An acidic, largely polar protein surface poses a hard problem for a binder. Its carboxylates and backbone groups are already well served by water, and whatever covers them must make up for the water it displaces. Such is the site considered here, a stretch of loops and helices on the flavodoxin-like domain of NADPH-dependent diflavin oxidoreductase 1 from Gibberella zeae. Every structure and outcome below comes from computation, and none from laboratory measurement.

The target sequence: VLVLYGSETGNAQDMAEELGRICQRLHFKSRVEELDVVDLNALLQPKFVIFVISTTGQGDMPHNSLLFWKRLLRKKLPPGCLASVNYTTFGLGDSTYLKFNWAARKLNRRLDQLGAATFIDPYEADEQFPDGLDGSFVRWTGRLY

The starting antibody Fv: VH: QVQLQESGPGLVKPSETLSLTCTVSGFYSRFGRSHWVRQAPGKGLEWLGVINFRGKTKYNTPFTSRLTISVDTSKNQFSLKLSSVTAADTAVYYCARNTLSALDHWGQGTLVTVSS VL: EIVLTQSPDFQSVTPKEKVTITCRASQSIRHSLHWYQQKPDQSPKLLIKHTSILESGIPSRFSGSGSGTDFTLTINSLEAEDAATYYCQQSISGPLTFGQGTKLEIK

The predicted pose of the binder on its target:
């Protein structure tokens, strides 16, 4: 399992690292990396890829995901080049903002365009939920075996 | 609603260790990070460092050899120790927290004076 | 380390006037610039996050703009309670850094 994060204030990084620990306790080989330190080829090797990504204030991709995002947007990428990729996303957002979870939504759309398939439905966490981001994390991780 | 309160001695002798505790009350996400910020009298704000719920820290460069930040999740507290203090460490010390926002919760601050 | 330079350091202002405070970053911080208000003997209070988004409870006379390296805090019609020191802060890269502050006084 490869866990990739995009974070500005650290929340997504801390969640991704906790996910990696959960995966190891479940006897999966796991690796946690910042989005901008991996090439797109790194997506092809693991059985499962989990994206943990926050949306910054203007609906933007986090600072440490910009290079990865630019690589994904290259027009010369062959259609279906990510067809072997099984992924999901865990988005962090705040519904008081107009562009709620926009980074995760953009990522989902582009990955699907390139042929990737979800193995679990993407999840959109909301800081405004009564139990905050913590409750979303517990509920979502409960679906992992 | 989150509330933060600094506590600790207001007077510390030179060369000794400054020790402060921030107590957090109300609901807060464990994935928010906890910060220490100080302000010397008449001066601006200076970020000291940060800790997450697992105890992972980052410190501002000038303080890496003297600063220790720790967390006790069972008491909802995080702490600051600054060793080998001098008069230059006299300041108001604030604890603060962020979630997805900037530093949106601050303590009231506590003045620590370094004097013989 | 990213240095934030505010201008002016000090400004004396008549009520109801428009006030502009600038913050310049030593390298691009995109929109990761936040503004705080600190009244005498009080802790800092978050006013504006991510360049232009007002924190809950902040009056609409406050606004923020900019991107990259150049940012502005504007108070459109200054009120007496706005006398305070204002700080910008960046969150794109550790260590977190603050501007040196801008003190506003009422004439």

Binder residues are marked HC for the heavy chain or LC for the light chain, and unmarked residues belong to the target. Numbering runs sequentially along each chain and follows no antibody scheme. Each mutant is compared with the parent sequence, meaning the best design so far.

The first mutant changes S to R at HC position 29 and R to Y at HC position 30, and it scores level with the parent sequence. HC R29 trades serine's hydrogen bond to D134 for bonds to the backbone of P130 and D131. HC position 30 holds D134 through its main chain, which tyrosine can do as well as arginine. Neither substitution is kept.

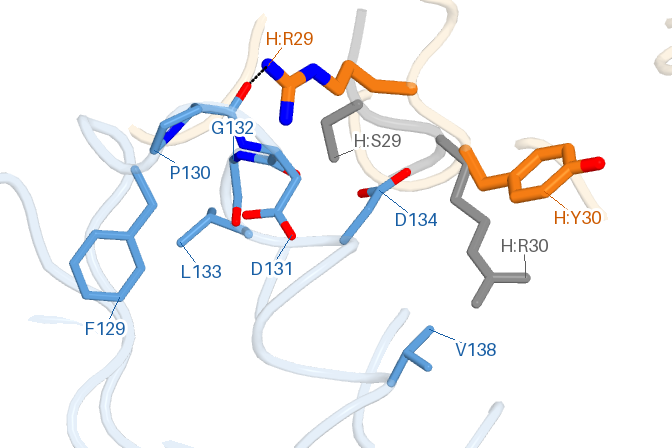
S to R at HC position 29 and R to Y at HC position 30, with old side chains gray, new ones orange, and target residues including P130, D131 and D134 blue. Throughout, dashed lines are the polar contacts of just the one model drawn; the discussion ignores those that don't recur across predictions.

Pairing R to K at HC position 30 with S to A at HC position 101 leaves the modelled interaction about the same. The backbone bond to D134 again survives, and HC residue 101 only grazes T9 in either form. The parent sequence stands.

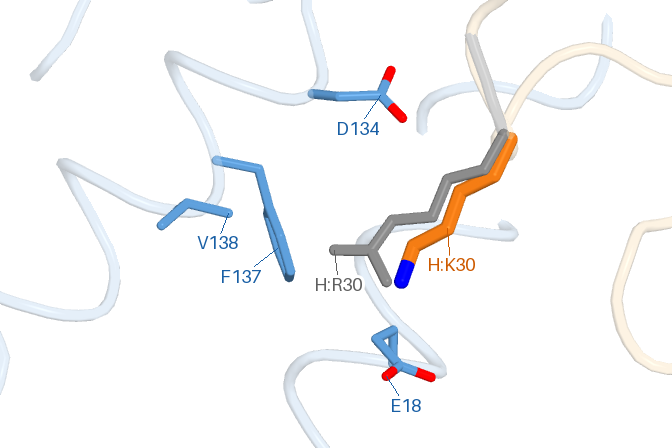
R to K at HC position 30, with target E18, D134, F137 and V138.

H to T at LC position 50 brings no appreciable predicted change. Threonine preserves the contact with G57 and the backbone hydrogen bond to Q58, and also rests against T56. The imidazole ring seems dispensable in this setting, but the substitution is not adopted.

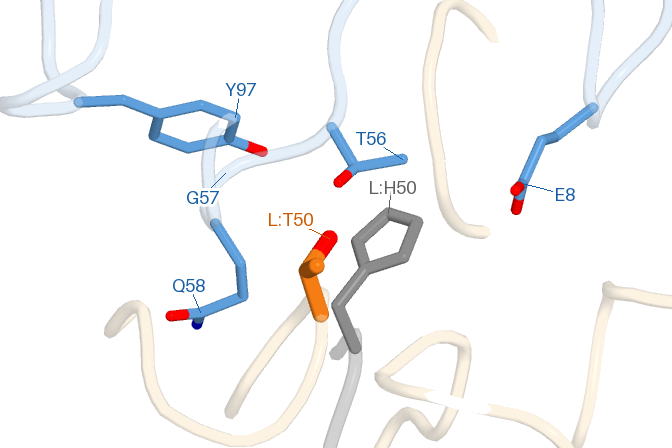
H to T at LC position 50, with target T56, G57, Q58 and Y97.

A mutant with F to R at HC position 27 and K to V at LC position 49 scores far below the parent sequence. Beforehand, HC F27 lies against D131, and LC K49, a framework residue, against Y97. The mutant cannot be placed reliably on the target, so there are no new contacts to interpret and neither substitution can be singled out. Both are dropped.

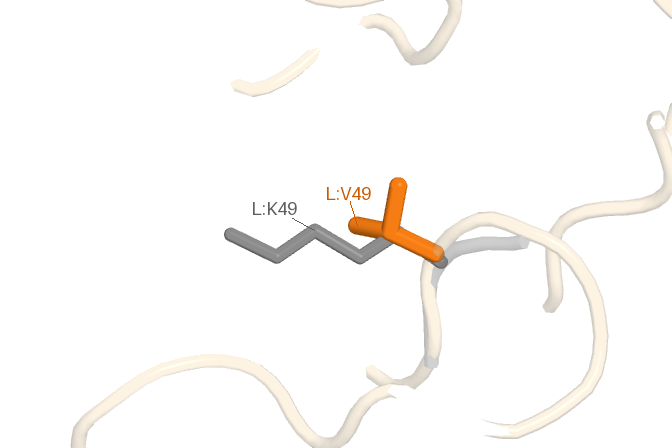
K to V at LC position 49, with the old binder laid onto the new pose and no target residue near enough to draw.

Changing K to W at LC position 49, by itself, gives a large predicted loss and is rejected. Again no trustworthy binding arrangement emerges. Tryptophan might look a natural partner for Y97, but lysine offers a slender, flexible chain ending in a positive charge. That shape or charge may be what this acidic site needs.

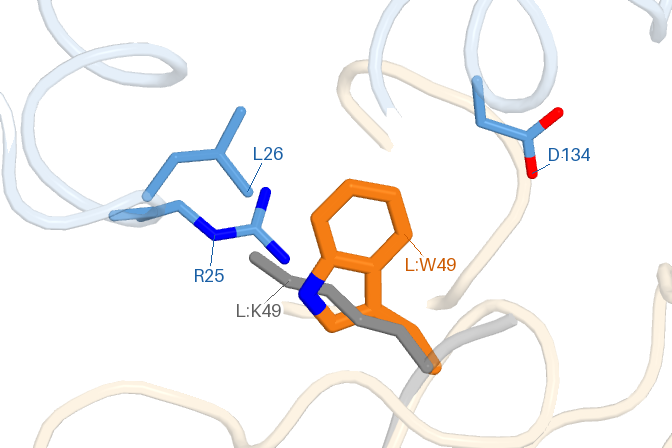
K to W at LC position 49, with the old binder laid onto the new pose and target R25, L26 and D134 drawn.

With R to W at HC position 54, the modelled interaction gets slightly stronger. Arginine forms a salt bridge with E18, but also sits near the positive charges of R21 and R25. Tryptophan spreads along the helix over D14, E18 and R21, and hydrogen bonds to E18, while HC R30 takes over the salt bridge. Broader packing and relief of repulsion may both contribute. HC W54 enters the parent sequence.

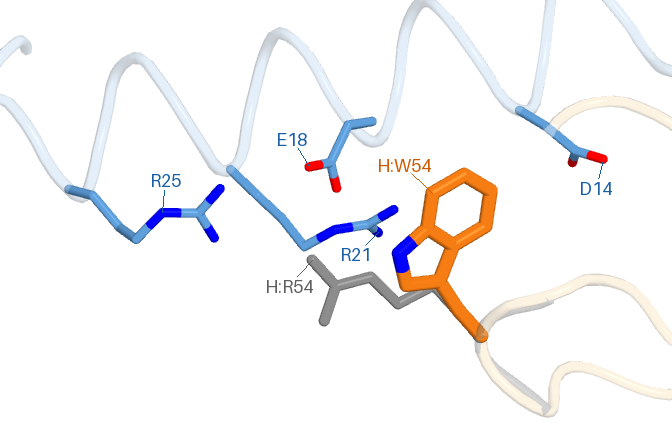
R to W at HC position 54, with target D14, E18, R21 and R25.

I to H at LC position 53 yields a slight predicted gain. Isoleucine simply leans on Y97, whereas histidine contacts both Y97 and T96 and hydrogen bonds to the latter. Nearby, LC H50 gains a hydrogen bond to Y97. A polar ring plausibly suits this hydroxyl-bearing loop, and LC H53 is carried forward.

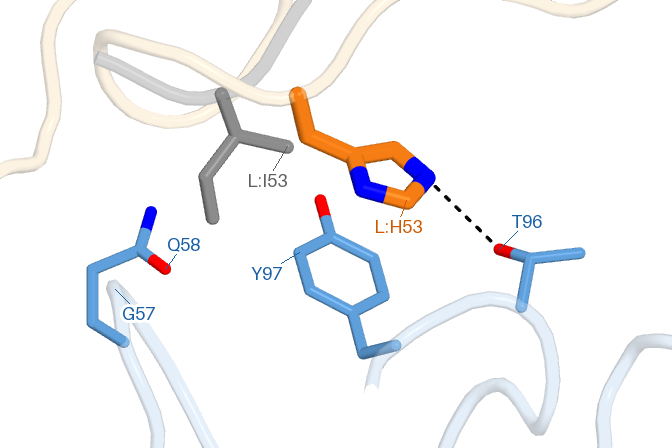
I to H at LC position 53, with target G57, Q58, T96 and Y97.

The combination of W to Y at HC position 54 and L to Q at HC position 100 underperforms badly in silico and is discarded. Tyrosine retains E18 and R21 but loses D14. HC L100 nestles among N11, L92, G93, E127 and L133; glutamine adds hydrogen bonds to the backbone of L92 and G93, but no longer packs against N11 or L133. Burying an amide may cost more than those bonds repay, although the loss cannot be apportioned between the substitutions.

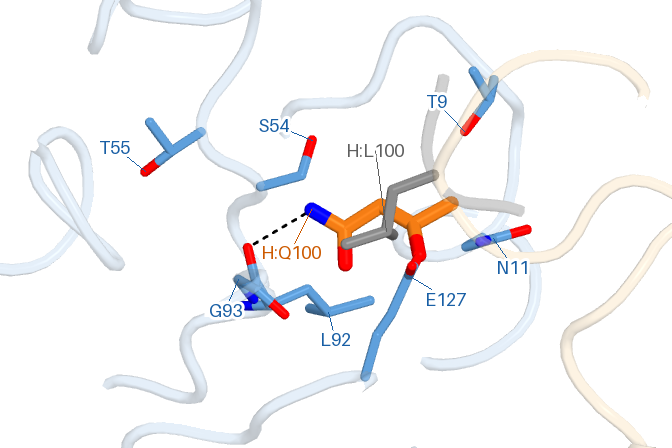
L to Q at HC position 100, with target T9, N11, L92, G93 and E127.

E to N at LC position 55 makes essentially no difference to the prediction. Neither side chain has a lasting contact with the target. Removing a negative charge is evidently no automatic benefit against an acidic site, and the glutamate stays.

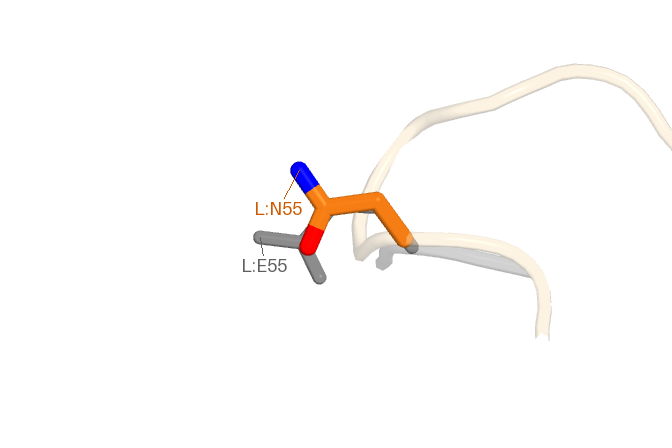
E to N at LC position 55, with no target residue near enough to draw.

When W to S at HC position 54 accompanies H to I at LC position 53, the modelled interaction gets weaker. Serine scarcely reaches R21 and gives up the rest of the helix, while isoleucine loses T96. Each removes a residue that helps when introduced alone, so both may share in the loss. Neither is kept.

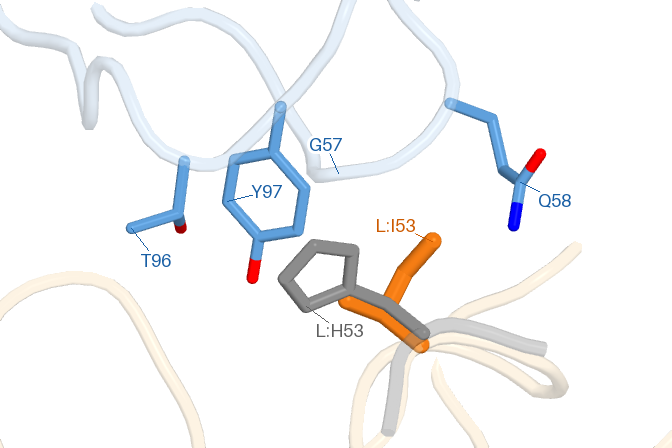
H to I at LC position 53, with target G57, Q58, T96 and Y97.

The mutant with T to G at HC position 99 scores slightly above the parent sequence and replaces it. The backbone hydrogen bond to T9 persists, threonine's contact with E127 disappears, and nothing new forms. The contacts alone do not explain the gain. Perhaps a branched side chain fits awkwardly in this loop beside E127.

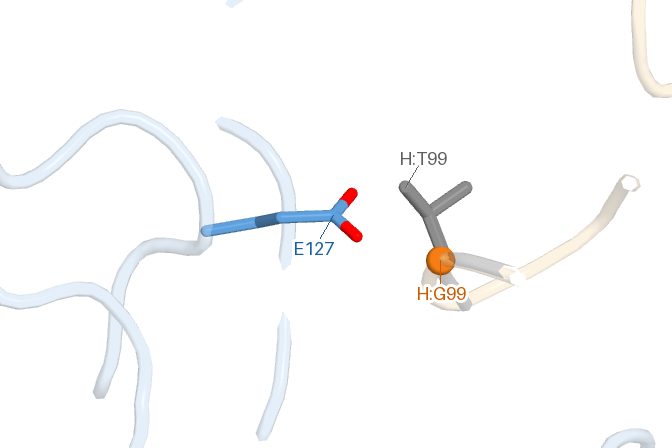
T to G at HC position 99, with target E127.

Together, S to A at HC position 101 and S to F at LC position 91 produce a clear predicted gain. Alanine, like serine before it, only brushes T9 and Y97. Phenylalanine gives up a hydrogen bond to E8 and settles against T9. Meanwhile E8 finds a salt bridge with LC R30, and the backbone of LC I92 bonds to H63. This mutant alone cannot assign the credit, and both substitutions join the parent sequence.

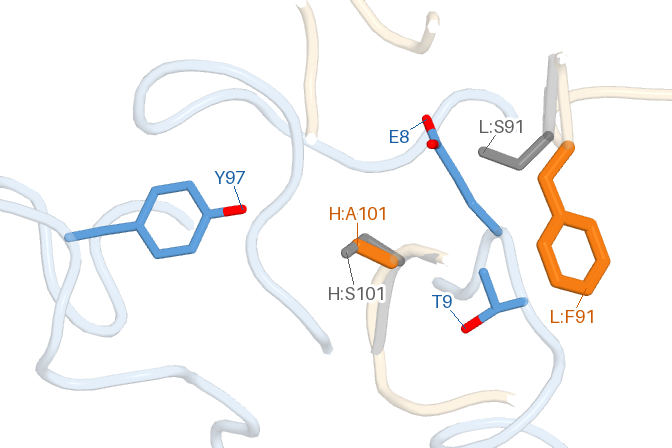
S to F at LC position 91 and S to A at HC position 101, with target E8, T9 and Y97.

W to S at HC position 54, now with H to F at LC position 53, underperforms in silico. Serine again leaves the helix largely uncovered. Phenylalanine touches G57, Q58 and Y97 but loses T96, and LC H50 loses its hydrogen bonds to T56 and G57. Either substitution could be responsible, and both are set aside.

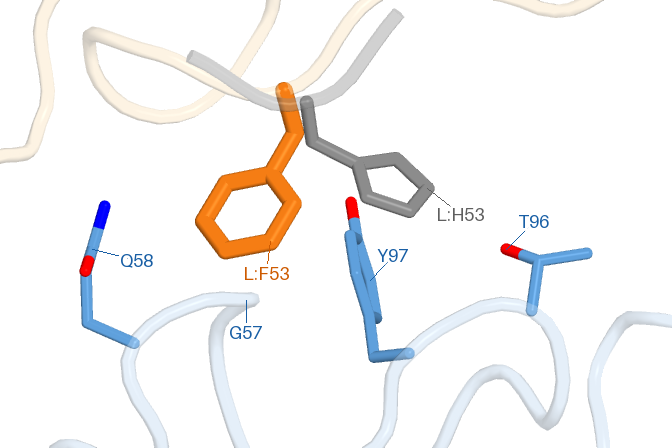
H to F at LC position 53, with target G57, Q58, T96 and Y97.

After I to M at LC position 92, predicted binding is about unchanged. Methionine reproduces isoleucine's packing against E8 and H63 and its backbone bond to H63, suggesting some freedom in hydrophobic shape here. The parent sequence keeps isoleucine.

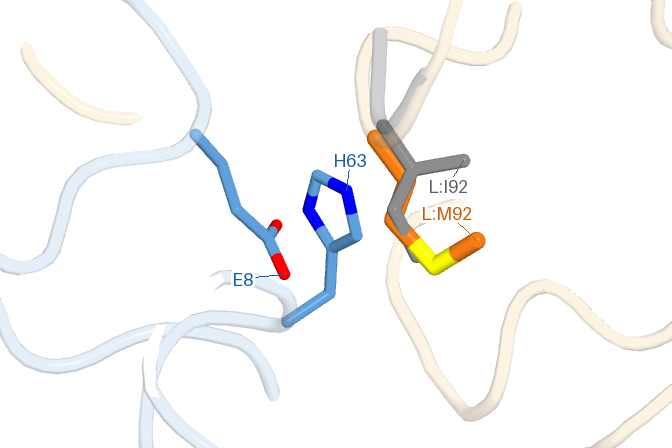
I to M at LC position 92, with target E8 and H63.

Reverting F to S at LC position 91 causes a predicted loss. Serine regains its hydrogen bond to E8, but the packing on T9 goes, as do the LC R30 salt bridge to E8 and the LC I92 backbone bond to H63. Because HC A101 is still present, this mutant isolates the value of the phenylalanine, which stays. The ring may help both directly and by positioning its neighbours.

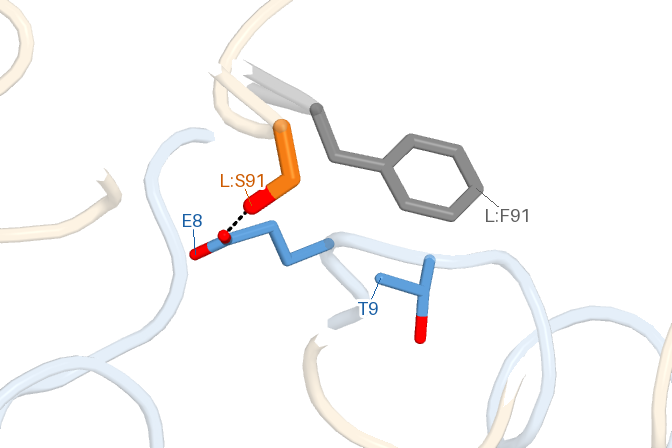
F to S at LC position 91, with target E8 and T9.

A double reversion, H to I at LC position 53 and F to S at LC position 91, scores below the parent sequence and is not retained. These positions lose their contacts with T96 and T9, respectively. New hydrogen bonds to E8 from LC S91 and LC H50 apparently fail to compensate, in keeping with the single substitutions.

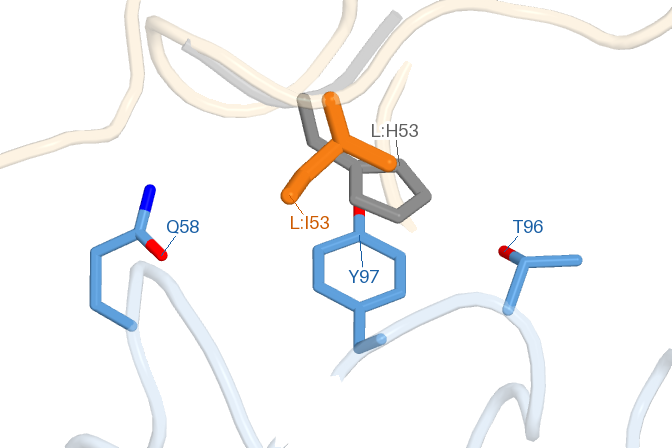
H to I at LC position 53, with target Q58, T96 and Y97.

F to Y at HC position 27 plus G to N at HC position 99 performs on a par with the parent sequence in silico, and neither is adopted. Tyrosine exchanges packing against D134 for a hydrogen bond to the backbone of D131. Asparagine keeps the main-chain bond to T9, so glycine is probably not the only acceptable residue, unless the two substitutions offset each other.

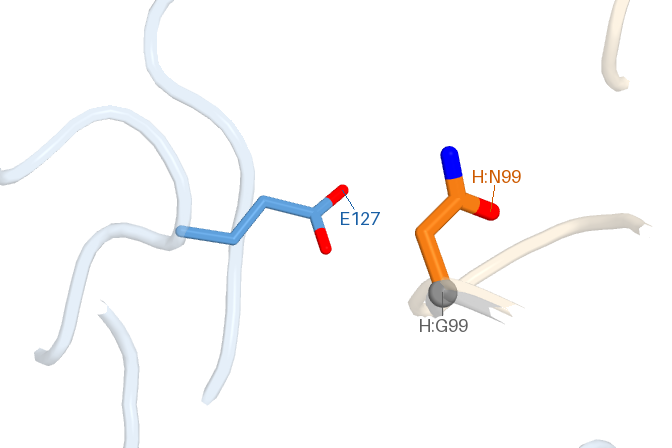
G to N at HC position 99, with target E127.

The substitution of W to F at HC position 54 weakens the modelled interaction. Phenylalanine still covers E18 and R21 but does not reach D14. Since both side chains are neutral and aromatic, the larger span of the indole is the likely advantage, and tryptophan remains.

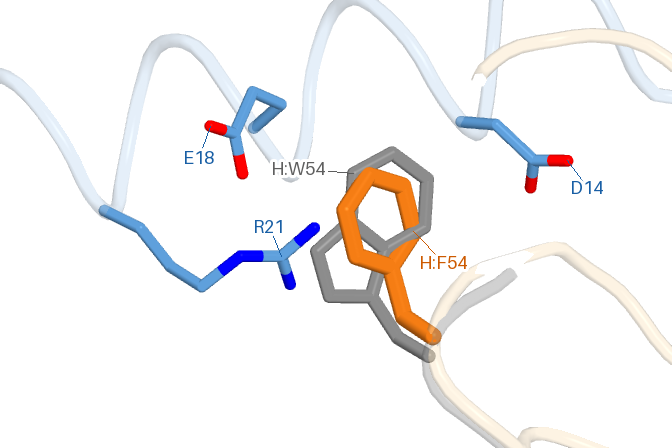
W to F at HC position 54, with target D14, E18 and R21.

The best design overall carries R to W at HC position 54, T to G at HC position 99, S to A at HC position 101, I to H at LC position 53 and S to F at LC position 91. It far outperforms the starting antibody in silico, and its interface is predicted with confidence.

Its sequence: VH: QVQLQESGPGLVKPSETLSLTCTVSGFYSRFGRSHWVRQAPGKGLEWLGVINFWGKTKYNTPFTSRLTISVDTSKNQFSLKLSSVTAADTAVYYCARNGLAALDHWGQGTLVTVSS VL: EIVLTQSPDFQSVTPKEKVTITCRASQSIRHSLHWYQQKPDQSPKLLIKHTSHLESGIPSRFSGSGSGTDFTLTINSLEAEDAATYYCQQFISGPLTFGQGTKLEIK

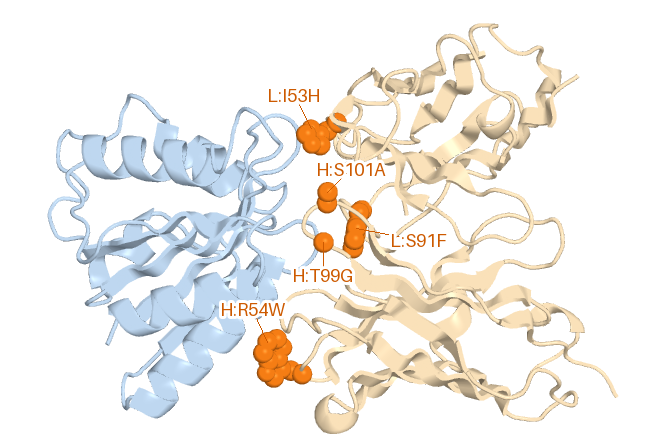
The whole final complex, with the target pale blue, the binder pale orange and the side chains that differ from the start as orange spheres.

Against this target, the predictions favor rings matched to their local surface: a broad tryptophan at HC position 54 across D14, E18 and R21, a hydrogen-bonding histidine at LC position 53 beside T96 and Y97, and a phenylalanine at LC position 91 against T9. They favor keeping LC K49, which forms a salt bridge with D94 in the final model, and probably the hydrophobic HC L100, though it is never varied alone. HC position 99 works through its backbone, with glycine slightly preferred to threonine.

Around these positions, HC F31 packs against M15 and F137, while HC R33 and LC R30 pair with D14 and E8; their roles rest on modelled contacts only. HC position 30 and LC positions 50 and 92 appear more forgiving. The predictions argue against shrinking HC W54, putting a hydrophobic residue in place of LC K49, or giving up snug nonpolar packing merely to add a hydrogen bond.